A phenylalanine projects from a beta strand of the ribonuclease P protein component of a Saprospiraceae bacterium, and the surface around it is the target site for a nanobody. Every structure and binding effect described here is a computed prediction, not an experimental finding.

The target sequence is: MADLNLGSNQRLKHQKLIARLFKEGHSLFSYPFKLLWLPVESRSGSPFLFSVSIPKKTFPLAVQRNRLKRQTREAFRLQQLDIPEYPGRSVALMYIYVGKEAISYTSIDRSIRYLTKLLKKSIRKSNPPDV

The starting nanobody is: QVQLQESGGGLVQPGGSLRLSCAASGSISSILLKGWYRQTPGNQRELVATIEPYDRIIYADSLKGRFTISRENAENTVYLQMNSLKPEDTAIYYCKYLIERTPLDFEDYWGQGTQVTVSS

Computed backbone of the complex, before any changes:
Amino acid sequence: MADLNLGSNQRLKHQKLIARLFKEGHSLFSYPFKLLWLPVESRSGSPFLFSVSIPKKTFPLAVQRNRLKRQTREAFRLQQLDIPEYPGRSVALMYIYVGKEAISYTSIDRSIRYLTKLLKKSIRKSNPPDV
Amino acid sequence: QVQLQESGGGLVQPGGSLRLSCAASGSISSILLKGWYRQTPGNQRELVATIEPYDRIIYADSLKGRFTISRENAENTVYLQMNSLKPEDTAIYYCKYLIERTPLDFEDYWGQGTQVTVSS
């Protein structure tokens, strides 16, 4: 099985949750992405809620932004089984593109993989095992 | 305002070594990436190396093994150690810092450049 679809229950769409992510979220970085993450309560049943933001200021054409969003979603989709669980909660995730130009899918994929590694490390530190 | 100051360029014989440094000063918030680029006349700036906060390092494929990027802990400084220099390494070398000035406000800052000349 290679079908790792990113369903609607795995996407971060709620305005209040997005606002909390910007206000309270932790950040990680690997060019070209800044990753915001936050454990949240969610009825989705998914261990994560995914989103990607491509700034209009840098990419004014919607076709440019949509292509980068699709590439980022694809790279994430292939990594989703490696996204760490946070006990009792979903992890809200927002990948924010900080580059001034579009880059290759290979570079996007490398960044997403590295951020997944950093995320595992960060979640472990913020929720250590019970003693 | 952020200012970048490069040093360490100059004239060197083929096979020689140089160490470039770049220090950032001014109102520095959060540095997300430090790097080195180079440019020859009539060409675009090309990547040499970058270093990220958790020491993820990227080199241009053709330069891997001869050049080493590093940073000083607790300082806003990045270094480029250049060994086994060849005439084709002759260029203006620029440092770049990617800085988040305020939340979600990302800006590239560039140094003025330092000349590296490799001649027989």

Numbering runs sequentially along each chain, without an antibody scheme. In the binder's CDR1, L32 rests on that phenylalanine, target F29, and L33 on target Y31. CDR2 reaches from the same strand to a helix bearing target Y114 and L118, while CDR3 covers target F22, K34, I96, V98 and K100. Each candidate makes changes to the parent sequence, the best binder so far.

True or false: would L32->M/F106->L boost the binder's affinity? False; predicted affinity goes down, and the parent sequence stays. Binder M32 still meets target F29, but L106 keeps only target V98, giving up K34, I96 and a backbone hydrogen bond to K100. The thinner CDR3 packing may be responsible, although the two changes cannot be separated.

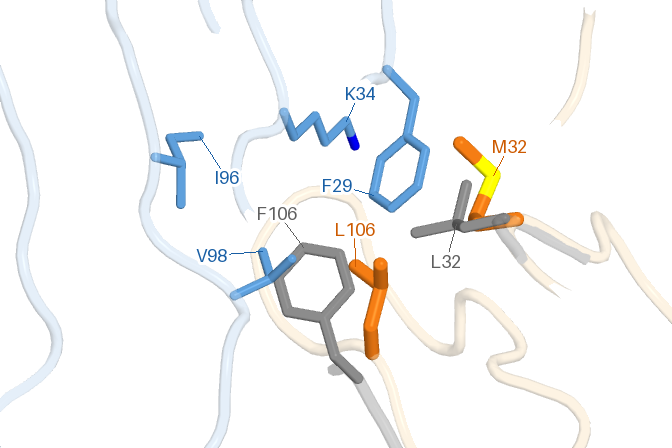
F106->L and L32->M near target F29, K34, I96 and V98, with old side chains gray, new ones orange and target residues blue. Each close-up shows one of several predicted models, with close polar atoms joined by dashes; the description keeps to bonds found in a majority of the models.

Would the binder bind better or worse after Y54->F/D55->G? Better, by prediction, so this becomes the parent sequence. Without its hydroxyl, the ring at binder 54 adds target L28 while keeping L118 and the backbone hydrogen bond to Y114. Binder G55 grazes target Y114, and binder R56 gains a backbone hydrogen bond to it. A less polar ring may suit the leucines, or glycine may let the loop settle.

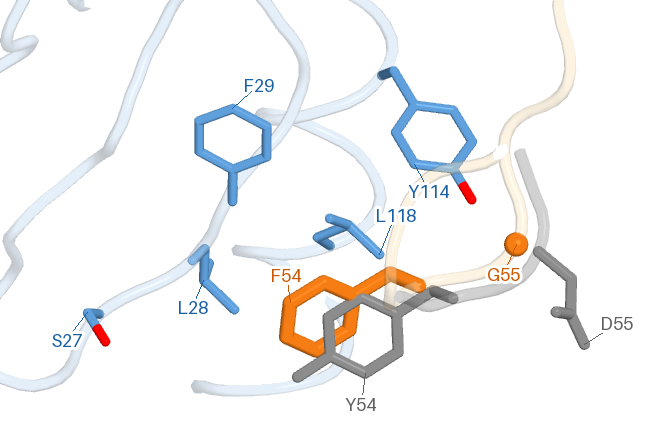
Y54->F and D55->G beside target L28, F29, Y114 and L118.

Does L32->S/P53->T/L104->K/F106->I reduce affinity? No, it leaves computed affinity about as it is, and the changes are not kept. Binder K104 holds target F22 but loses I96, while I106 lies against target F29, K34 and V98. Binder T53 only brushes target F29, but S32 stays on it and binder L33, E52 and F54 join in. Gains and losses plausibly cancel.

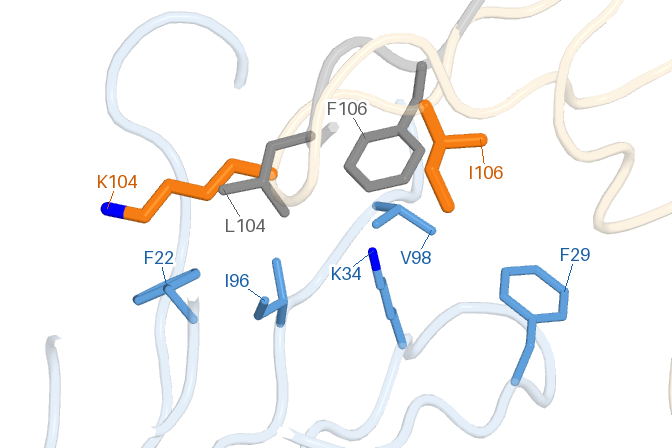
F106->I and L104->K with target F22, F29, K34, I96 and V98.

Is R56->S a gain-of-affinity substitution? No, it reduces predicted affinity and is dropped. The binder's arginine hydrogen-bonds to target S30 and the backbone of Y31, and lies along R110 and Y114. Serine retains only packing against target Y114, apparently being too short to link strand and helix.

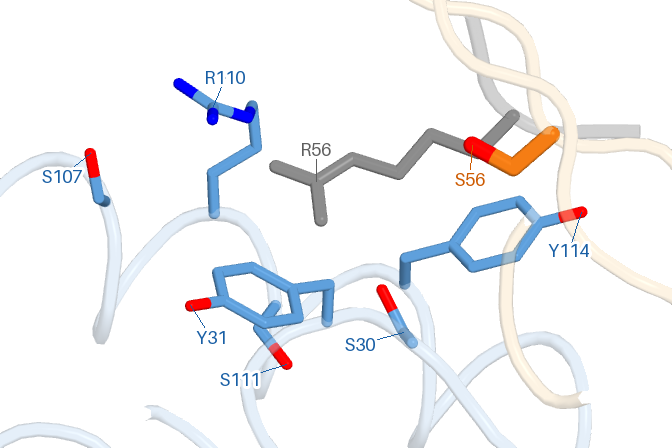
R56->S among target S30, Y31, R110 and Y114.

Does L32->M/L104->S hurt binding? Yes, it is expected to, so the parent sequence stands. Binder M32 touches target K34 as well as F29, but S104 lets go of target F22 and I96. Losing that hydrophobic cover is a likely cost, even with binder P103 now meeting target F22, though the methionine may share the blame.

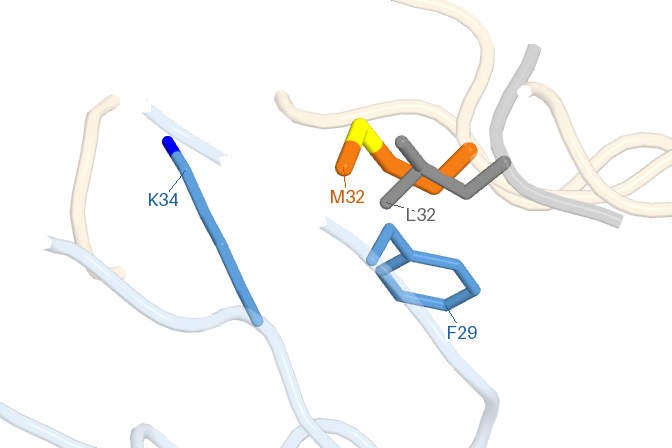
L32->M next to target F29 and K34.

What does L32->D/L33->R do to the interaction? It loosens it greatly in the model and is discarded. The binder's two leucines normally rest on target F29 and Y31, and charged groups are probably poor replacements against those rings. This candidate cannot be placed reliably, so its own contacts are unknown.

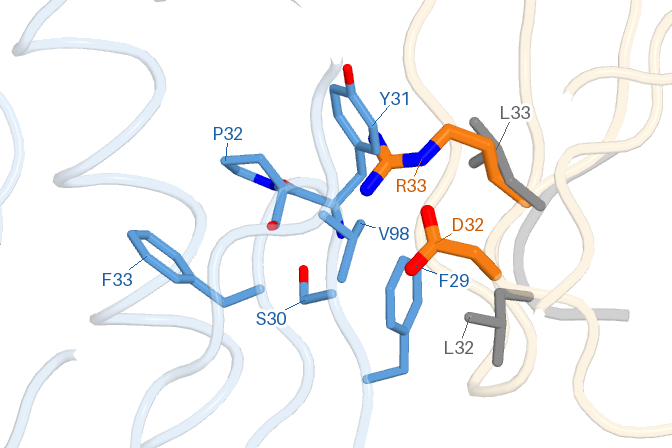
L32->D and L33->R laid onto the parent's pose, near target F29, S30, Y31 and V98.

True or false: would L32->V/E52->L/P53->M/F106->W raise affinity? False; predicted affinity falls steeply, and nothing is kept. No dependable binding geometry emerges. Leucine cannot make the side-chain hydrogen bonds that binder E52 forms with target S30 and the Y31 backbone, and tryptophan might crowd target K34 and V98, but neither idea is tested alone.

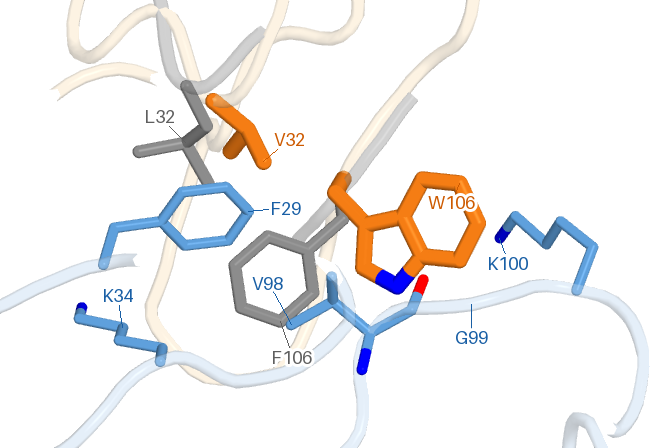
F106->W and L32->V superimposed on the parent's pose, with target F29, K34, V98 and K100.

Would binding be better or worse after L33->M? Neither, it is predicted to be similar, and the parent sequence keeps its leucine. Methionine sits against target Y31 just as leucine does, which suggests that either hydrophobic chain can serve this ring.

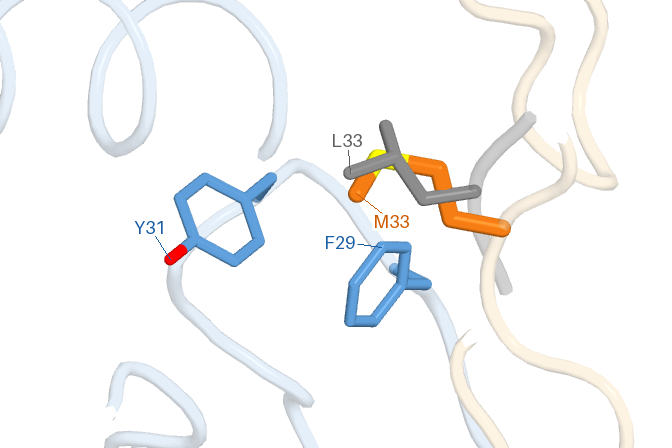
L33->M beside target F29 and Y31.

Does I28->V/L33->M/P103->I/D108->F reduce affinity? No, it raises the computed affinity, and all four changes carry forward. Binder D108 only skims target K100, whereas F108 presses against both K100 and Y31. Binder I103 gains target F22, M33 stays on target Y31, and position 28 still has no stable contact. The added hydrophobic packing in CDR3 is the likeliest explanation, though neither change there is isolated.

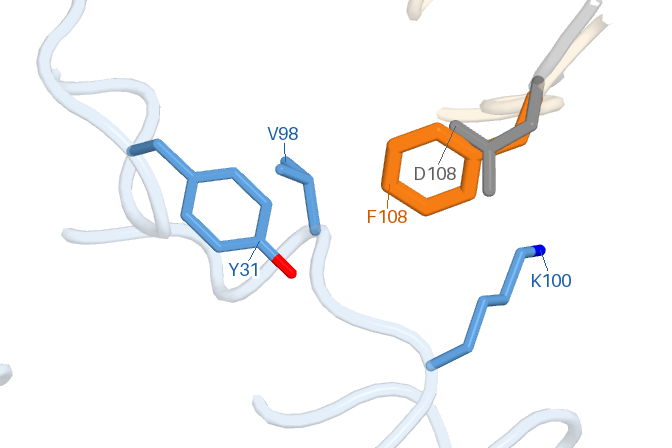
D108->F with target Y31, V98 and K100.

Is I31->V/D105->R a gain-of-affinity pair? No, it lowers predicted affinity and is set aside. Neither binder position touches the target consistently, before or after. Binder F106 loses its backbone hydrogen bond to target K100, hinting at a shifted loop, but the contacts offer no firm explanation.

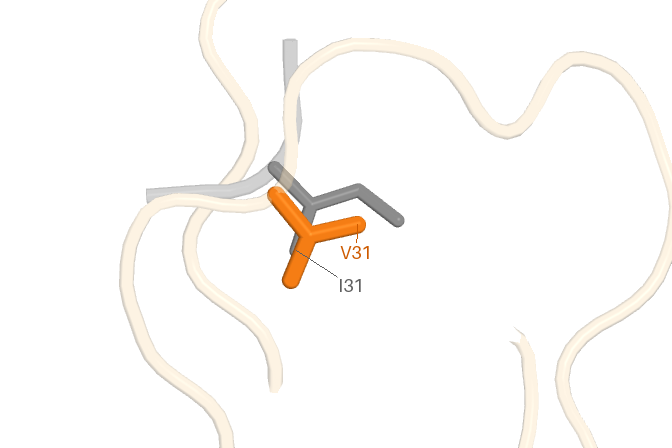
I31->V in the binder, with no target residue near enough to draw.

Does P53->K hurt binding? No, it helps in the model, and lysine enters the parent sequence. The binder's proline rests on target F29, yet the lysine finds no lasting partner. Elsewhere, binder R56 picks up packing against target R110 and binder F106 loses target I96. These shifts hardly explain the gain; removing proline may let CDR2 adjust.

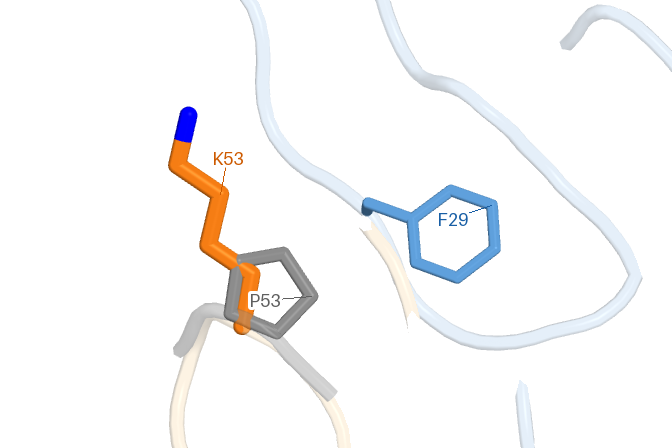
P53->K near target F29.

What does F54->I/F108->Q do to the interaction? It is predicted to loosen it sharply, so both phenylalanines stay. Binder I54 loses target L28, F29, Y114 and L118, while Q108 keeps target K100 but not Y31. The hydrogen bonds from binder E52 to target S30 and from binder R56 to the target Y31 backbone also vanish, suggesting that the damage spreads through CDR2.

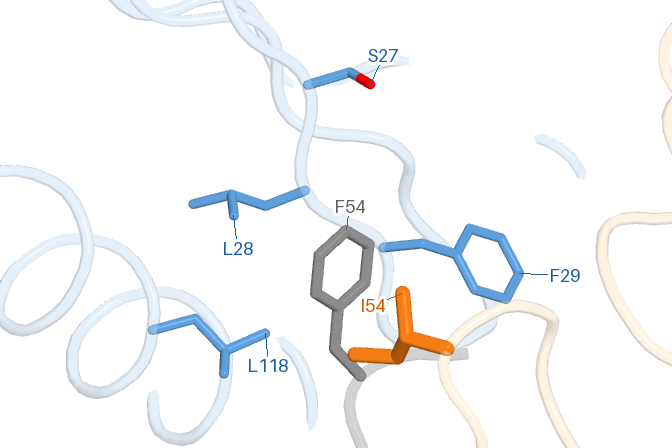
F54->I beside target S27, L28, F29 and L118.

True or false: would L32->R/G55->E/F106->R/F108->A boost affinity? False; computed affinity drops a long way, and the parent sequence is retained. The changes replace hydrophobic side chains that cover target F29, Y31 and V98, and put an acid near target Y114. Lost packing is a reasonable guess, but the modelled complex is too uncertain to show new contacts.

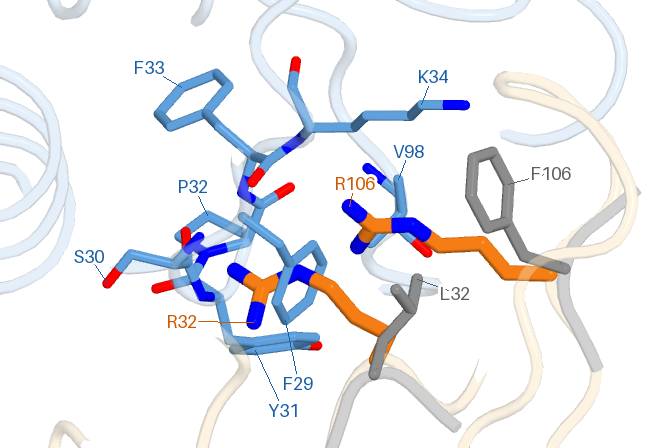
F106->R and L32->R laid onto the parent's pose, near target F29, Y31, K34 and V98.

Would the binder bind better or worse after R56->I? Much worse, according to the prediction, so arginine remains. Isoleucine touches target Y114 but loses R110 and the hydrogen bonds to S30, Y31 and Y114. Taken with the serine result, this suggests that binder 56 needs both reach and hydrogen-bond donors, which hydrophobic bulk cannot replace.

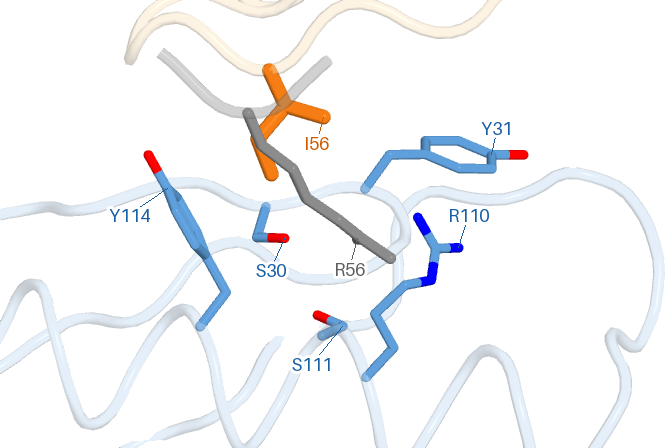
R56->I among target S30, Y31, R110 and Y114.

Does F54->M reduce affinity? Yes, it reduces predicted affinity and is not adopted. Methionine still reaches target L28, F29 and L118, but the backbone hydrogen bond to target Y114 goes, and binder R56 slips off target R110. A rigid ring may position this loop better than a flexible chain does.

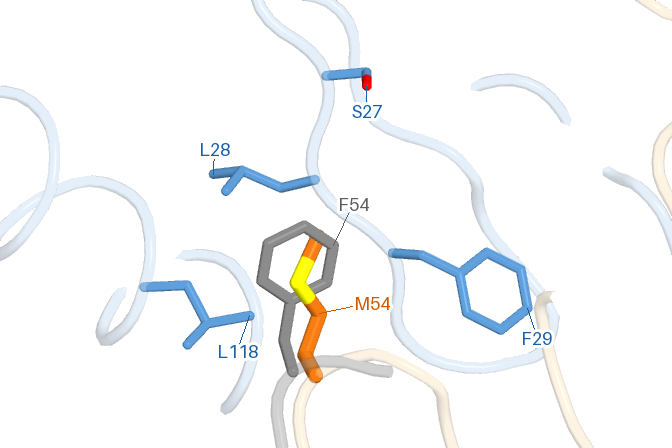
F54->M with target S27, L28, F29 and L118.

Is E52->R/F106->G a gain-of-affinity combination? No, expected affinity is far lower, and both changes are rejected. With no trustworthy pose, only the old contacts offer clues. Arginine reverses the charge of a binder residue that hydrogen-bonds to target S30 and the Y31 backbone, while glycine removes the ring lying on target K34 and V98. Either could be costly.

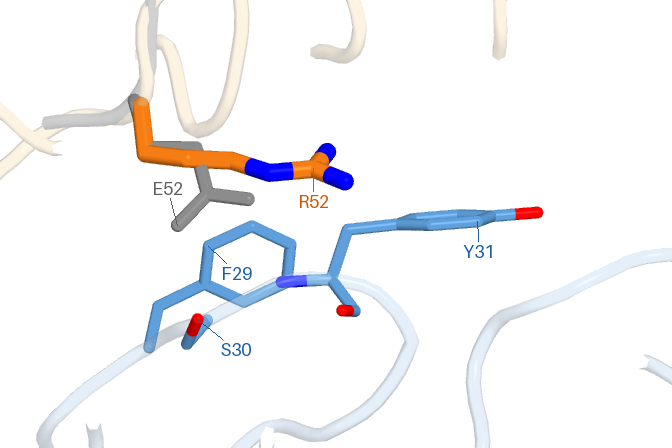
E52->R superimposed on the parent's pose, beside target F29, S30 and Y31.

Does L98->I/L104->F hurt binding? No, modelled binding is essentially unchanged, and the parent sequence stays as it is. Binder 98 trades target F29 for Y31, and F104 covers target F22 and I96 as leucine does. Binder F106 gains target I96 while binder F54 loses its backbone hydrogen bond to target Y114, so small shifts may offset one another.

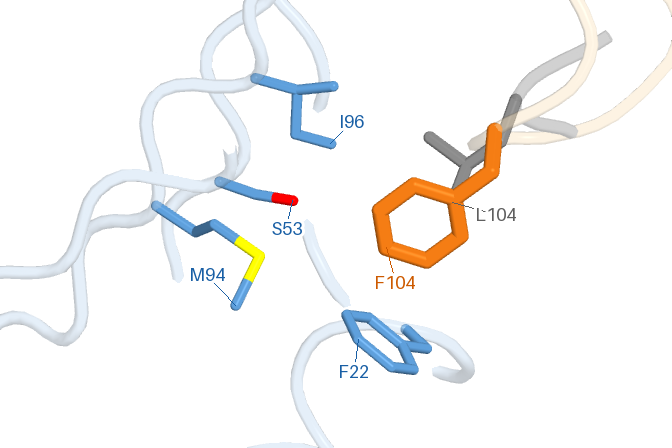
L104->F near target F22, S53, M94 and I96.

The best design overall carries I28->V/L33->M/P53->K/Y54->F/D55->G/P103->I/D108->F. It is predicted to bind far better than the starting nanobody, with a confidently modelled interface.

Its sequence is: QVQLQESGGGLVQPGGSLRLSCAASGSVSSILMKGWYRQTPGNQRELVATIEKFGRIIYADSLKGRFTISRENAENTVYLQMNSLKPEDTAIYYCKYLIERTILDFEFYWGQGTQVTVSS

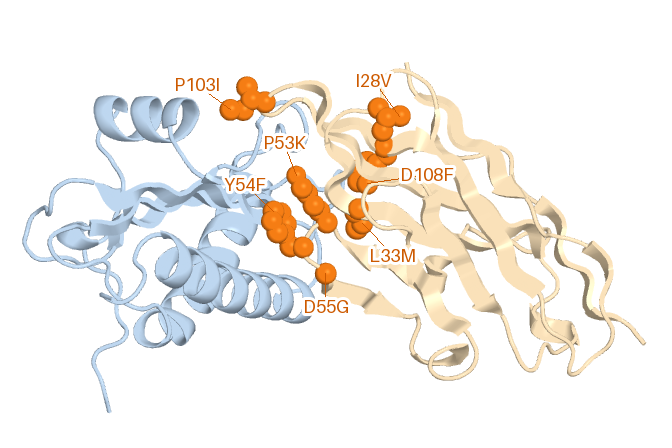
The whole final complex, with the target pale blue, the binder pale orange and side chains that differ from the start as orange spheres.

Against this target, the predictions favor a small polar core surrounded by hydrophobic packing. The clearest preferences lie in the binder's CDR2: arginine at 56 to bridge target S30 and Y31 to the helix at R110 and Y114, and phenylalanine at 54 against target L28, F29 and L118. Binder E52 supplies further hydrogen bonds to the strand, although it is changed only in combination. Lysine is favored over proline at binder 53, and glycine at 55 accompanies the favored ring.

Around that core, the favored binder places L32 and L98 on target F29, leucine or methionine at 33 on target Y31, and I103 and L104 on target F22. Binder F106 covers target K34 and V98, binder F108 covers target Y31 and K100, and binder E100, never varied, forms a salt bridge with target K34. Binder positions 32, 98, 104 and 106 tolerate some substitutions in combination. The predictions argue against shortening binder R56 or replacing the ring of F54 with an aliphatic chain and, less specifically, against combinations that put charges at binder 32 and 33, remove E52 or strip hydrophobic side chains from CDR3.